# Fitting an antibody Fv to a charged face of a DUF427 protein

The site on this bacterial DUF427 domain-containing protein posed an awkward chemical problem. Its strands and loops mixed arginines and lysines with acidic residues and a few hydrophobic side chains, so a charge that suited one neighbour could repel the next.

Target: MSKSPGHQKWPDHQVREEPLRQPMEVEVEGMVVASSADVIKVVEDKSPVRYYFPRTDVRTDKLKRSQTTTECPFKGTASYYSLNVGERQLDDAIWSYEDPYDEHQALKGRMAFYDEKFPEIHVRPKS

Starting Fv: VH: QITLKESGPTLVKPTQTLTLTCTFSGFSLSENDVLVSWIRQPPGKALEWLALIWFDDYTANNPSLKSRLTVTKDTSKNQVVLTMTNMDPVDTATYYCARIKTQSYFDYWGQGTLVTVSS VL: DIQMTQSPSSLSTSVGDRVTITCRASQGVHGGLAWYQQKPGKAPKLLIYEATSLQSGVASRFSGSGSGTDFTFTISSLQPEDVATYFCQQIFFSPYTFGQGTKLEIK

Predicted complex (target, then binder):
């Protein structure tokens, strides 16, 4: 397993993947848009905790891929998706690493929700 | 005008691999809000969802058939291909390809092709 | 898997009658439900999506209602061309499961 460019440069930076047994859901203005018992929790230094849902557990009929991408030196290139709920579109509210670096292949194709940018997005344990 | 058409063999022997092609027009998988899916219907029975494929080759398969199903695409030919291994007489069904569009369900279907699995 | 149970399994009624078909999901599907019409020898045709939304080009006599686990499909005034089998489908939880169908006939 090769180190990411970020870990070659900052070897003490932690990016930890924790598979969850706790069922999780994502709710937006009364609509559940994701629900899974197969979520990966990612705890990364100097970053909020992120929850990565399998794509098959997300309402993908509510998604539209955007042209926005960002680079993470530890995980790779993130592709972004807008989320459509009713008449509202939340631009770039979801990201995914479609081809992550070797160290983070478990995240491939999974989706994370930008809940700190969009307060209407609620990522929570499913009761 | 949106159309989809299934093609491939109509008779397959048990244990053989089935390959079906969905050829479509009036849309492209390079569009970021459209997906293509496979569904089957055994004679006189309910529809069963099989698989779908995104523009980025991400796929989702029905877990009950997951190890038997492969879906691929050729965007330049407007084709999606289903491969199903180890066919059995219980797999006899009409096979459909269909389109999913964002905030829509399976809004356009092919006419279907009956695949019979027998000796 | 989410089981989708339709009722009734078959129905015979007269032109002009109101037709009601129900669909129950084994767990909540949060409005991710569609209704399809299938005539003999033909592919299904989408009538209603997201439980209540009428697909473009579909006659206004068709409607859908419900949420959560209990959904209803209605034909307000049955026409001769409505003889078909009708299916519900949930599209929220993979695998996307269909109801067993309701065969509608005219007396």
């Amino acid at each position: 397993m090769s180190k990411s460019p970020g870990h070659q440069k900052w070897p003490d930076h932690q990016v930890r993947e924790e598979p969850l047994r706790q069922p999780m859901e994502v709710e937006v203005e009364g609509m559940v848009v994701a629900s899974s018992a197969d979520v990966i929790k990612v705890v990364e230094d100097k970053s909020p905790v992120r929850y990565y849902f399998p794509r098959t557990d997300v309402r993908t009929d509510k998604l539209k891929r955007s042209q926005t991408t960002t680079e993470c030196p530890f995980k790779g290139t993130a592709s972004y998706y807008s989320l459509n709920v009713g008449e509202r579109q939340l631009d770039d509210a979801i990201w995914s690493y479609e081809d992550p670096y070797d160290e983070h292949q478990a995240l491939k194709g999974r989706m994370a929700f930008y809940d700190e940018k969009f307060p209407e997005i609620h990522v929570r344990p499913k009761s | 005008q949106i159309t989809l058409k299934e093609s491939g063999p109509t008779l397959v022997k048990p244990t053989q691999t089935l390959t079906l092609t969905c050829t479509f027009s009036g849309f492209s998988l390079s569009e970021n809000d459209v997906l293509v899916s496979w569904i089957r219907q055994p004679p006189g029975k309910a529809l069963e969802w099989l698989a779908l494929i995104w523009f980025d080759d991400y796929t989702a398969n029905n877990p009950s058939l997951k190890s038997r199903l492969t879906v691929t695409k050729d965007t330049s030919k407007n084709q999606v291909v289903l491969t199903m291994t180890n066919m059995d007489p219980v797999d006899t069904a009409t096979y459909y390809c269909a389109r999913i569009k964002t905030q829509s369900y399976f809004d356009y279907w092919g006419q279907g092709t009956l695949v019979t699995v027998s000796s | 898997d989410i089981q989708m149970t339709q009722s009734p399994s078959s129905l015979s009624t007269s032109v002009g009658d109101r037709v009601t078909i129900t669909c129950r999901a084994s767990q909540g599907v949060h409005g991710g439900l569609a209704w399809y019409q299938q005539k003999p020898g033909k592919a299904p045709k989408l009538l209603i999506y997201e439980a209540t939304s009428l697909q473009s080009g579909v006659a206004s006599r068709f409607s859908g209602s419900g949420s959560g686990t209990d959904f209803t499909f209605t034909i307000s005034s049955l026409q001769p061309e409505d003889v078909a089998t009708y299916f519900c489908q949930q599209i929220f939880f993979s695998p996307y499961t269909f109801g067993q169908g309701t065969k509608l006939e005219i007396k």

All structures and binding outcomes here were predicted from modelled complexes, and none was measured. Numbering is sequential along each chain. Binder residues carry VH or VL, and unprefixed residues belong to the target.

## The light chain at V32 and CDR-H3 at D61

Relative to the starting design, VL F92Y was predicted to disfavor complex formation. In CDR-L3, VL F92 had rested against V32, V33 and R59. A hydroxyl may be costly to bury beside two valines, but the candidate had no reliable pose in which to check that.

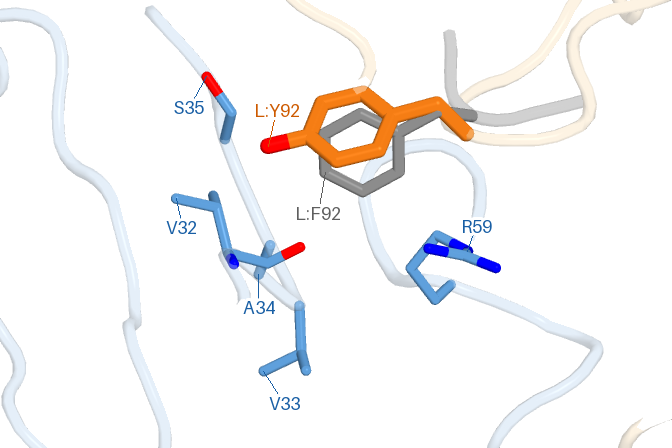
VL F92Y near V32, V33 and R59, with the old side chain gray, the new one orange and target residues blue. Here and below, any dashes link polar atoms that lie close in one sampled model; a bond that most other predictions lack is treated as absent in the text.

VH Q103N was predicted to be strongly affinity-enhancing and became the running best. This CDR-H3 residue kept its backbone-to-backbone hydrogen bond with D61 while losing one methylene. Elsewhere, VH D33 met K64, the VH F55 backbone bonded to R65, and VH D56 bonded to Y81, although VH Y58 left G109. The shorter amide perhaps let the neighbouring loops settle closer.

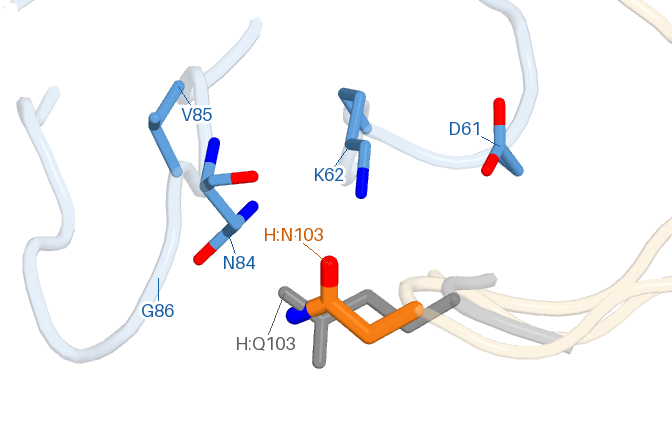
VH Q103N with D61, K62 and N84.

## Around R59 and the valine patch

For VL G32D, the prediction was very unfavorable. The CDR-L1 glycine had only grazed R59, and the candidate could not be placed with confidence. Aspartate might look like a partner for that arginine, but limited room or nearby D61 could have outweighed the attraction.

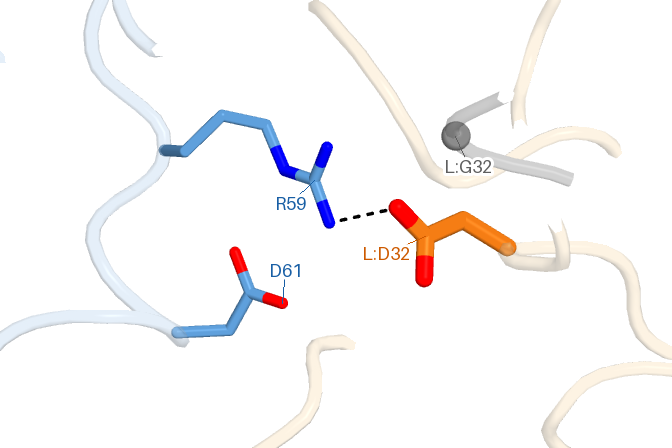
VL G32D with R59 and D61.

Relative to the running best, VH D33R + VL F92W seemed to strongly disfavor the modelled complex. VH D33 in CDR-H1 had lain against K64, while VL F92 covered V32 through S35 and R59. No dependable pose emerged. Repulsion from the lysine and an oversized indole were both plausible, and this pair could not separate them.

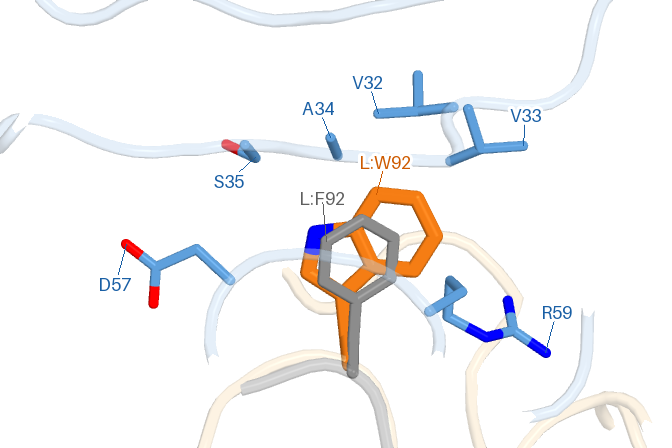
VL F92W laid onto the earlier pose, with V32, V33, S35 and R59.

VL F92H was computed to be strongly affinity-reducing. Of the phenylalanine's broad footprint, histidine retained only V32, and heavy-chain hydrogen bonds to R65 and Y81 also disappeared. Together with the tyrosine result, this suggested that the patch preferred a nonpolar ring, with aromaticity alone being insufficient.

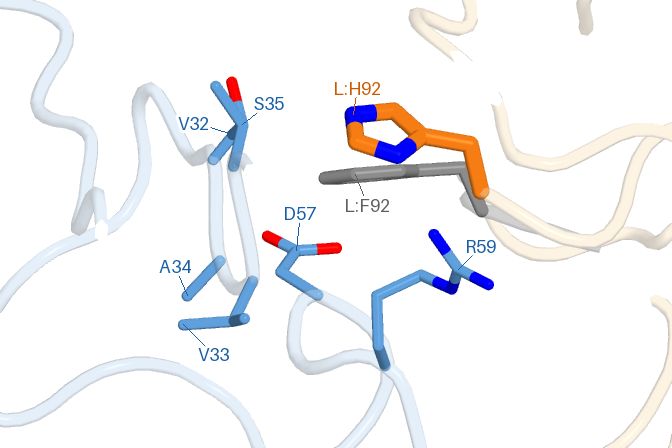
VL F92H with V32, V33, S35 and R59.

VL E50W + VL F93W came out as very unfavorable in the prediction. VL E50 in CDR-L2 had formed salt bridges with R59 and K62, despite sitting near D61, and VL F93 had leaned on S35. The new arrangement was uncertain. Removing the bridging carboxylate was a likely cost, though either bulky indole could have contributed.

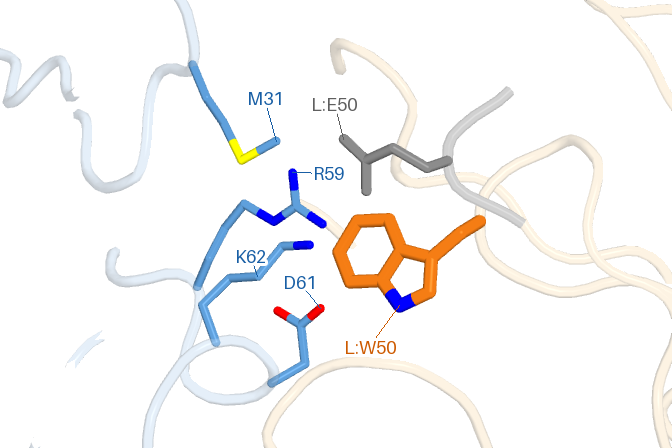
VL E50W with M31, R59, D61 and K62.

Against the running best, VL G32W + VL S94N was predicted to disfavor binding heavily. The glycine had sat at the edge of R59, and VL S94 in CDR-L3 had touched T56. Crowding by tryptophan was a reasonable guess, but with two replacements and no trustworthy pose, the cause stayed open.

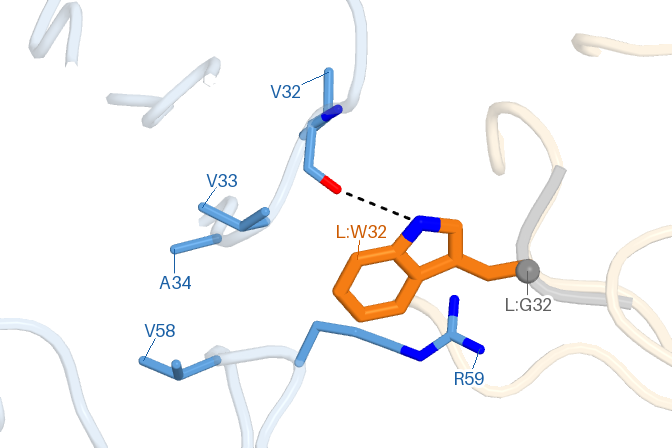
VL G32W with V32, V58 and R59.

The computed verdict on VH F55Y + VL G32R was a large loss of affinity. VH F55 in CDR-H2 had packed against L63, R65 and Y81, whereas tyrosine only skimmed the surface. The new arginine formed a salt bridge with D61 but also pressed against positively charged R59. The Fv shifted, gaining contacts at T56, R55 and K108 while VH N32 lost its hold on R65. The new salt bridge apparently could not pay for that rearrangement.

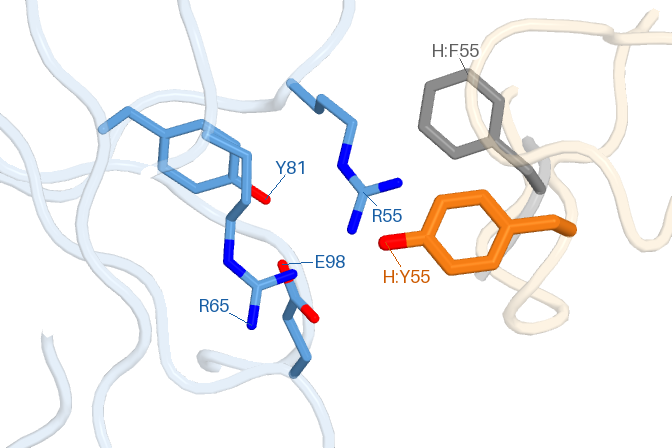
VH F55Y with R55, R65, Y81 and E98, the old binder laid onto the new pose.

## CDR-H3 along R59 to K64

For VH T102D, the modelled effect was very unfavorable. Threonine had nestled against K62, K64 and N84 and hydrogen-bonded to the L63 backbone. Aspartate held no stable target contact, although VH D33 gained a salt bridge with K64. The flanking lysines made an acid look attractive, but a carboxylate cannot donate a hydrogen bond as a hydroxyl can and is expensive to desolvate, which may explain the loss.

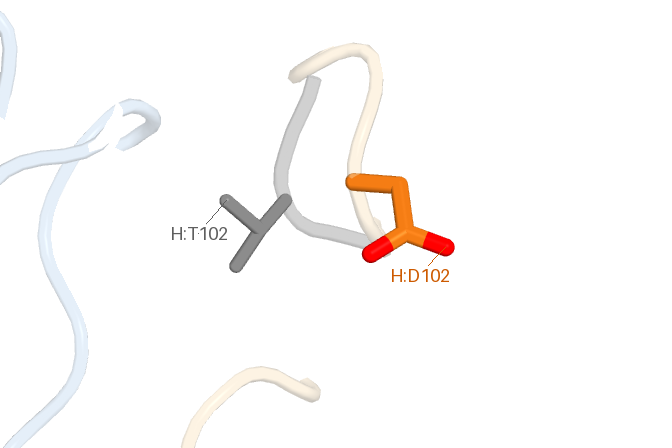
VH T102D, the old binder laid onto the new pose, with no target residue near enough to draw.

VH Y105E seemed to leave predicted complex formation about unchanged, so the running best stayed. Tyrosine had hydrogen-bonded to R59 and touched D61, while glutamate merely put a like charge near D61. VH D56 switched its salt bridge from R55 to R65, and VL E50 reached M31. The contacts did not clearly explain this tolerance.

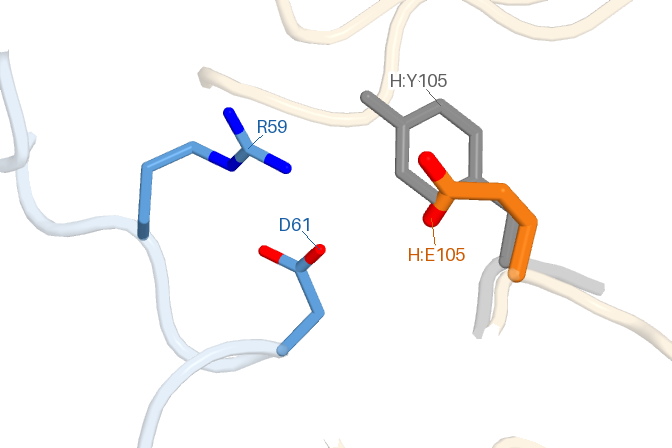
VH Y105E with R59 and D61.

## CDR-H1 at K64 and R65

VH D33G was predicted to be affinity-reducing. Aspartate's packing against K64 gave way to faint contact with L63 and K64, and neighbouring VH N32 lost its backbone-to-backbone bond with R65. Glycine may have loosened the loop as well as removing a contact.

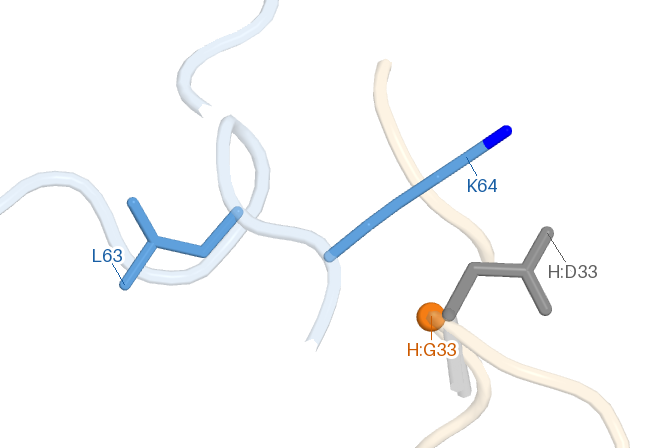
VH D33G with L63 and K64.

For VH N32R + VH D33S, the prediction was sharply unfavorable. VH N32 had packed against R65 and bonded to its backbone through both main chain and side chain, while VH D33 contacted K64. No reliable pose was found. Adding a cation and removing an acid probably suited this basic stretch poorly.

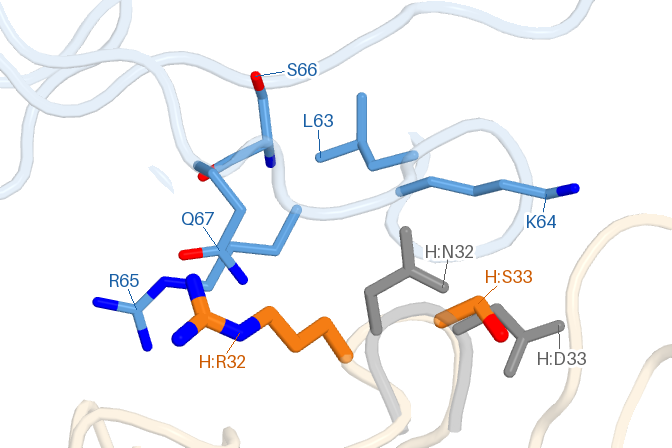
VH N32R + VH D33S laid onto the earlier pose, with K64, R65 and Q67.

Relative to the running best, VH N32H appeared to strongly disfavor the computed complex. Histidine only brushed K64, R65 and Q67, reproducing none of the asparagine's hydrogen bonds, and CDR-H2 lost contacts with Y81. The position seemed to depend on the small amide's geometry more than on polarity in general.

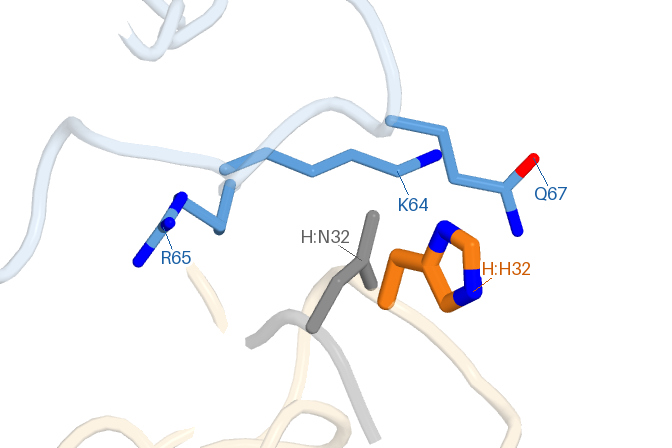
VH N32H with K64, R65 and Q67.

VH D33Y + VL I91R was modelled as strongly affinity-reducing. The aspartate had contacted K64, and VL I91 in CDR-L3 had lightly touched R59. The candidate's placement was unresolved. Either losing an acid beside lysine or adding arginine beside arginine could have hurt.

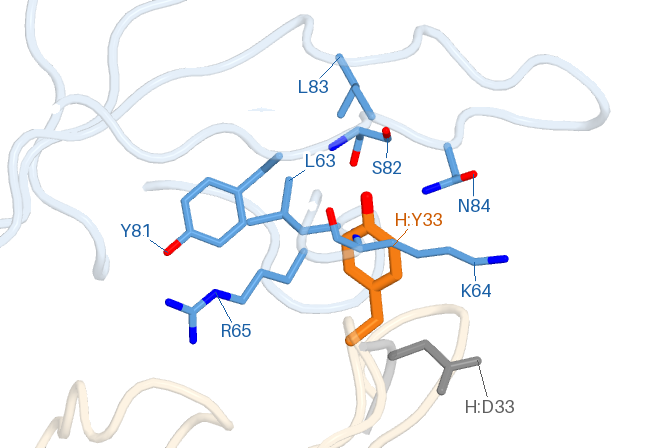
VH D33Y laid onto the earlier pose, with L63, K64, R65 and Y81.

## CDR-L3 at S35 and T56

For VL F93K, the prediction was very favorable, and it joined VH Q103N in the running best. Phenylalanine had simply rested on S35, whereas lysine hydrogen-bonded to its backbone. VL I91 gained packing and a backbone hydrogen bond with R59, although heavy-chain bonds to R59, R65 and Y81 were lost. A flexible donor probably suited this polar spot better than a ring.

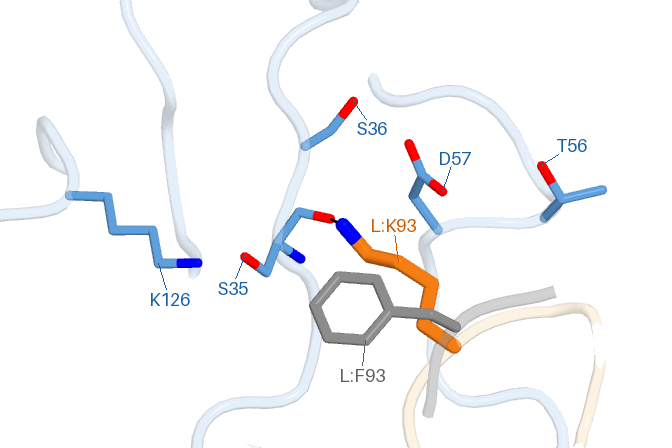
VL F93K with S35, S36, T56 and D57.

Relative to the running best, VL G32A + VL S94V was predicted to favor complex formation, and both replacements were kept. Alanine packed against R59, which glycine had scarcely reached. Valine turned serine's marginal contact with T56 into packing and a backbone-to-backbone hydrogen bond. VH W54 also gained a bond to T60 while leaving L63 and M111. The small nonpolar additions may have filled gaps, but neither was tested alone.

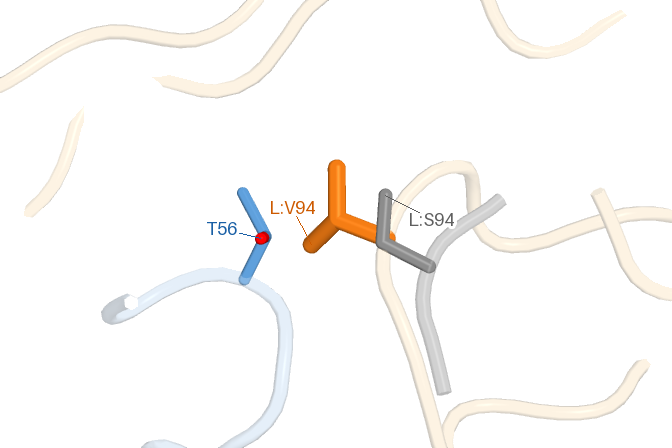
VL S94V with T56.

## The interface as a whole

The best candidate overall was VH Q103N + VL G32A + VL F93K + VL S94V. Its interface was confidently modelled, and it was predicted to bind far better than the start.

Final Fv: VH: QITLKESGPTLVKPTQTLTLTCTFSGFSLSENDVLVSWIRQPPGKALEWLALIWFDDYTANNPSLKSRLTVTKDTSKNQVVLTMTNMDPVDTATYYCARIKTNSYFDYWGQGTLVTVSS VL: DIQMTQSPSSLSTSVGDRVTITCRASQGVHGALAWYQQKPGKAPKLLIYEATSLQSGVASRFSGSGSGTDFTFTISSLQPEDVATYFCQQIFKVPYTFGQGTKLEIK

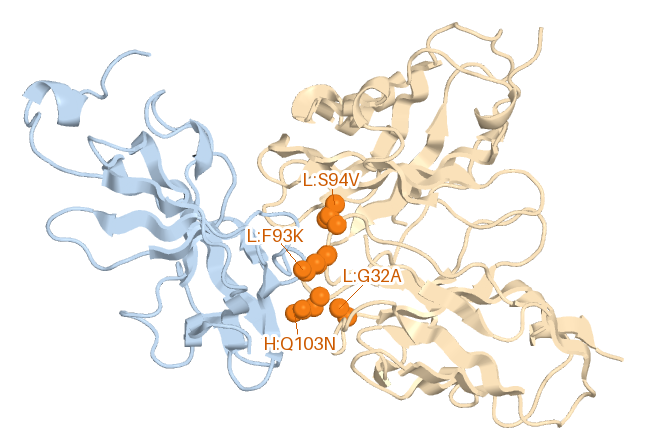
The whole final complex, with the target pale blue, the binder pale orange and side chains that differ from the start as orange spheres.

The predictions favored a binder that hydrogen-bonded to the target's backbone: VH N32 at R65, VH T102 at L63, VH N103 at D61, VL K93 at S35 and VL V94 at T56. Short, neutral polar side chains suited those three heavy-chain positions. Packing came from plain phenyl rings at VL F92 and VH F55, supported by VH W54 and VH Y58, with compact alanine and valine favored as a pair at VL 32 and VL 94. Acids were retained at VL E50 by R59 and K62, VH D56 by R55 and VH D33 by K64, while VH 105 tolerated either tyrosine or glutamate.

The predictions argued against polar rings at VL 92, bulk or charge at VL 32, and disturbing VH N32 or VH D33. They also argued against adding a charge merely because an opposite one lay nearby, especially at the cost of a hydrogen bond to the target's backbone.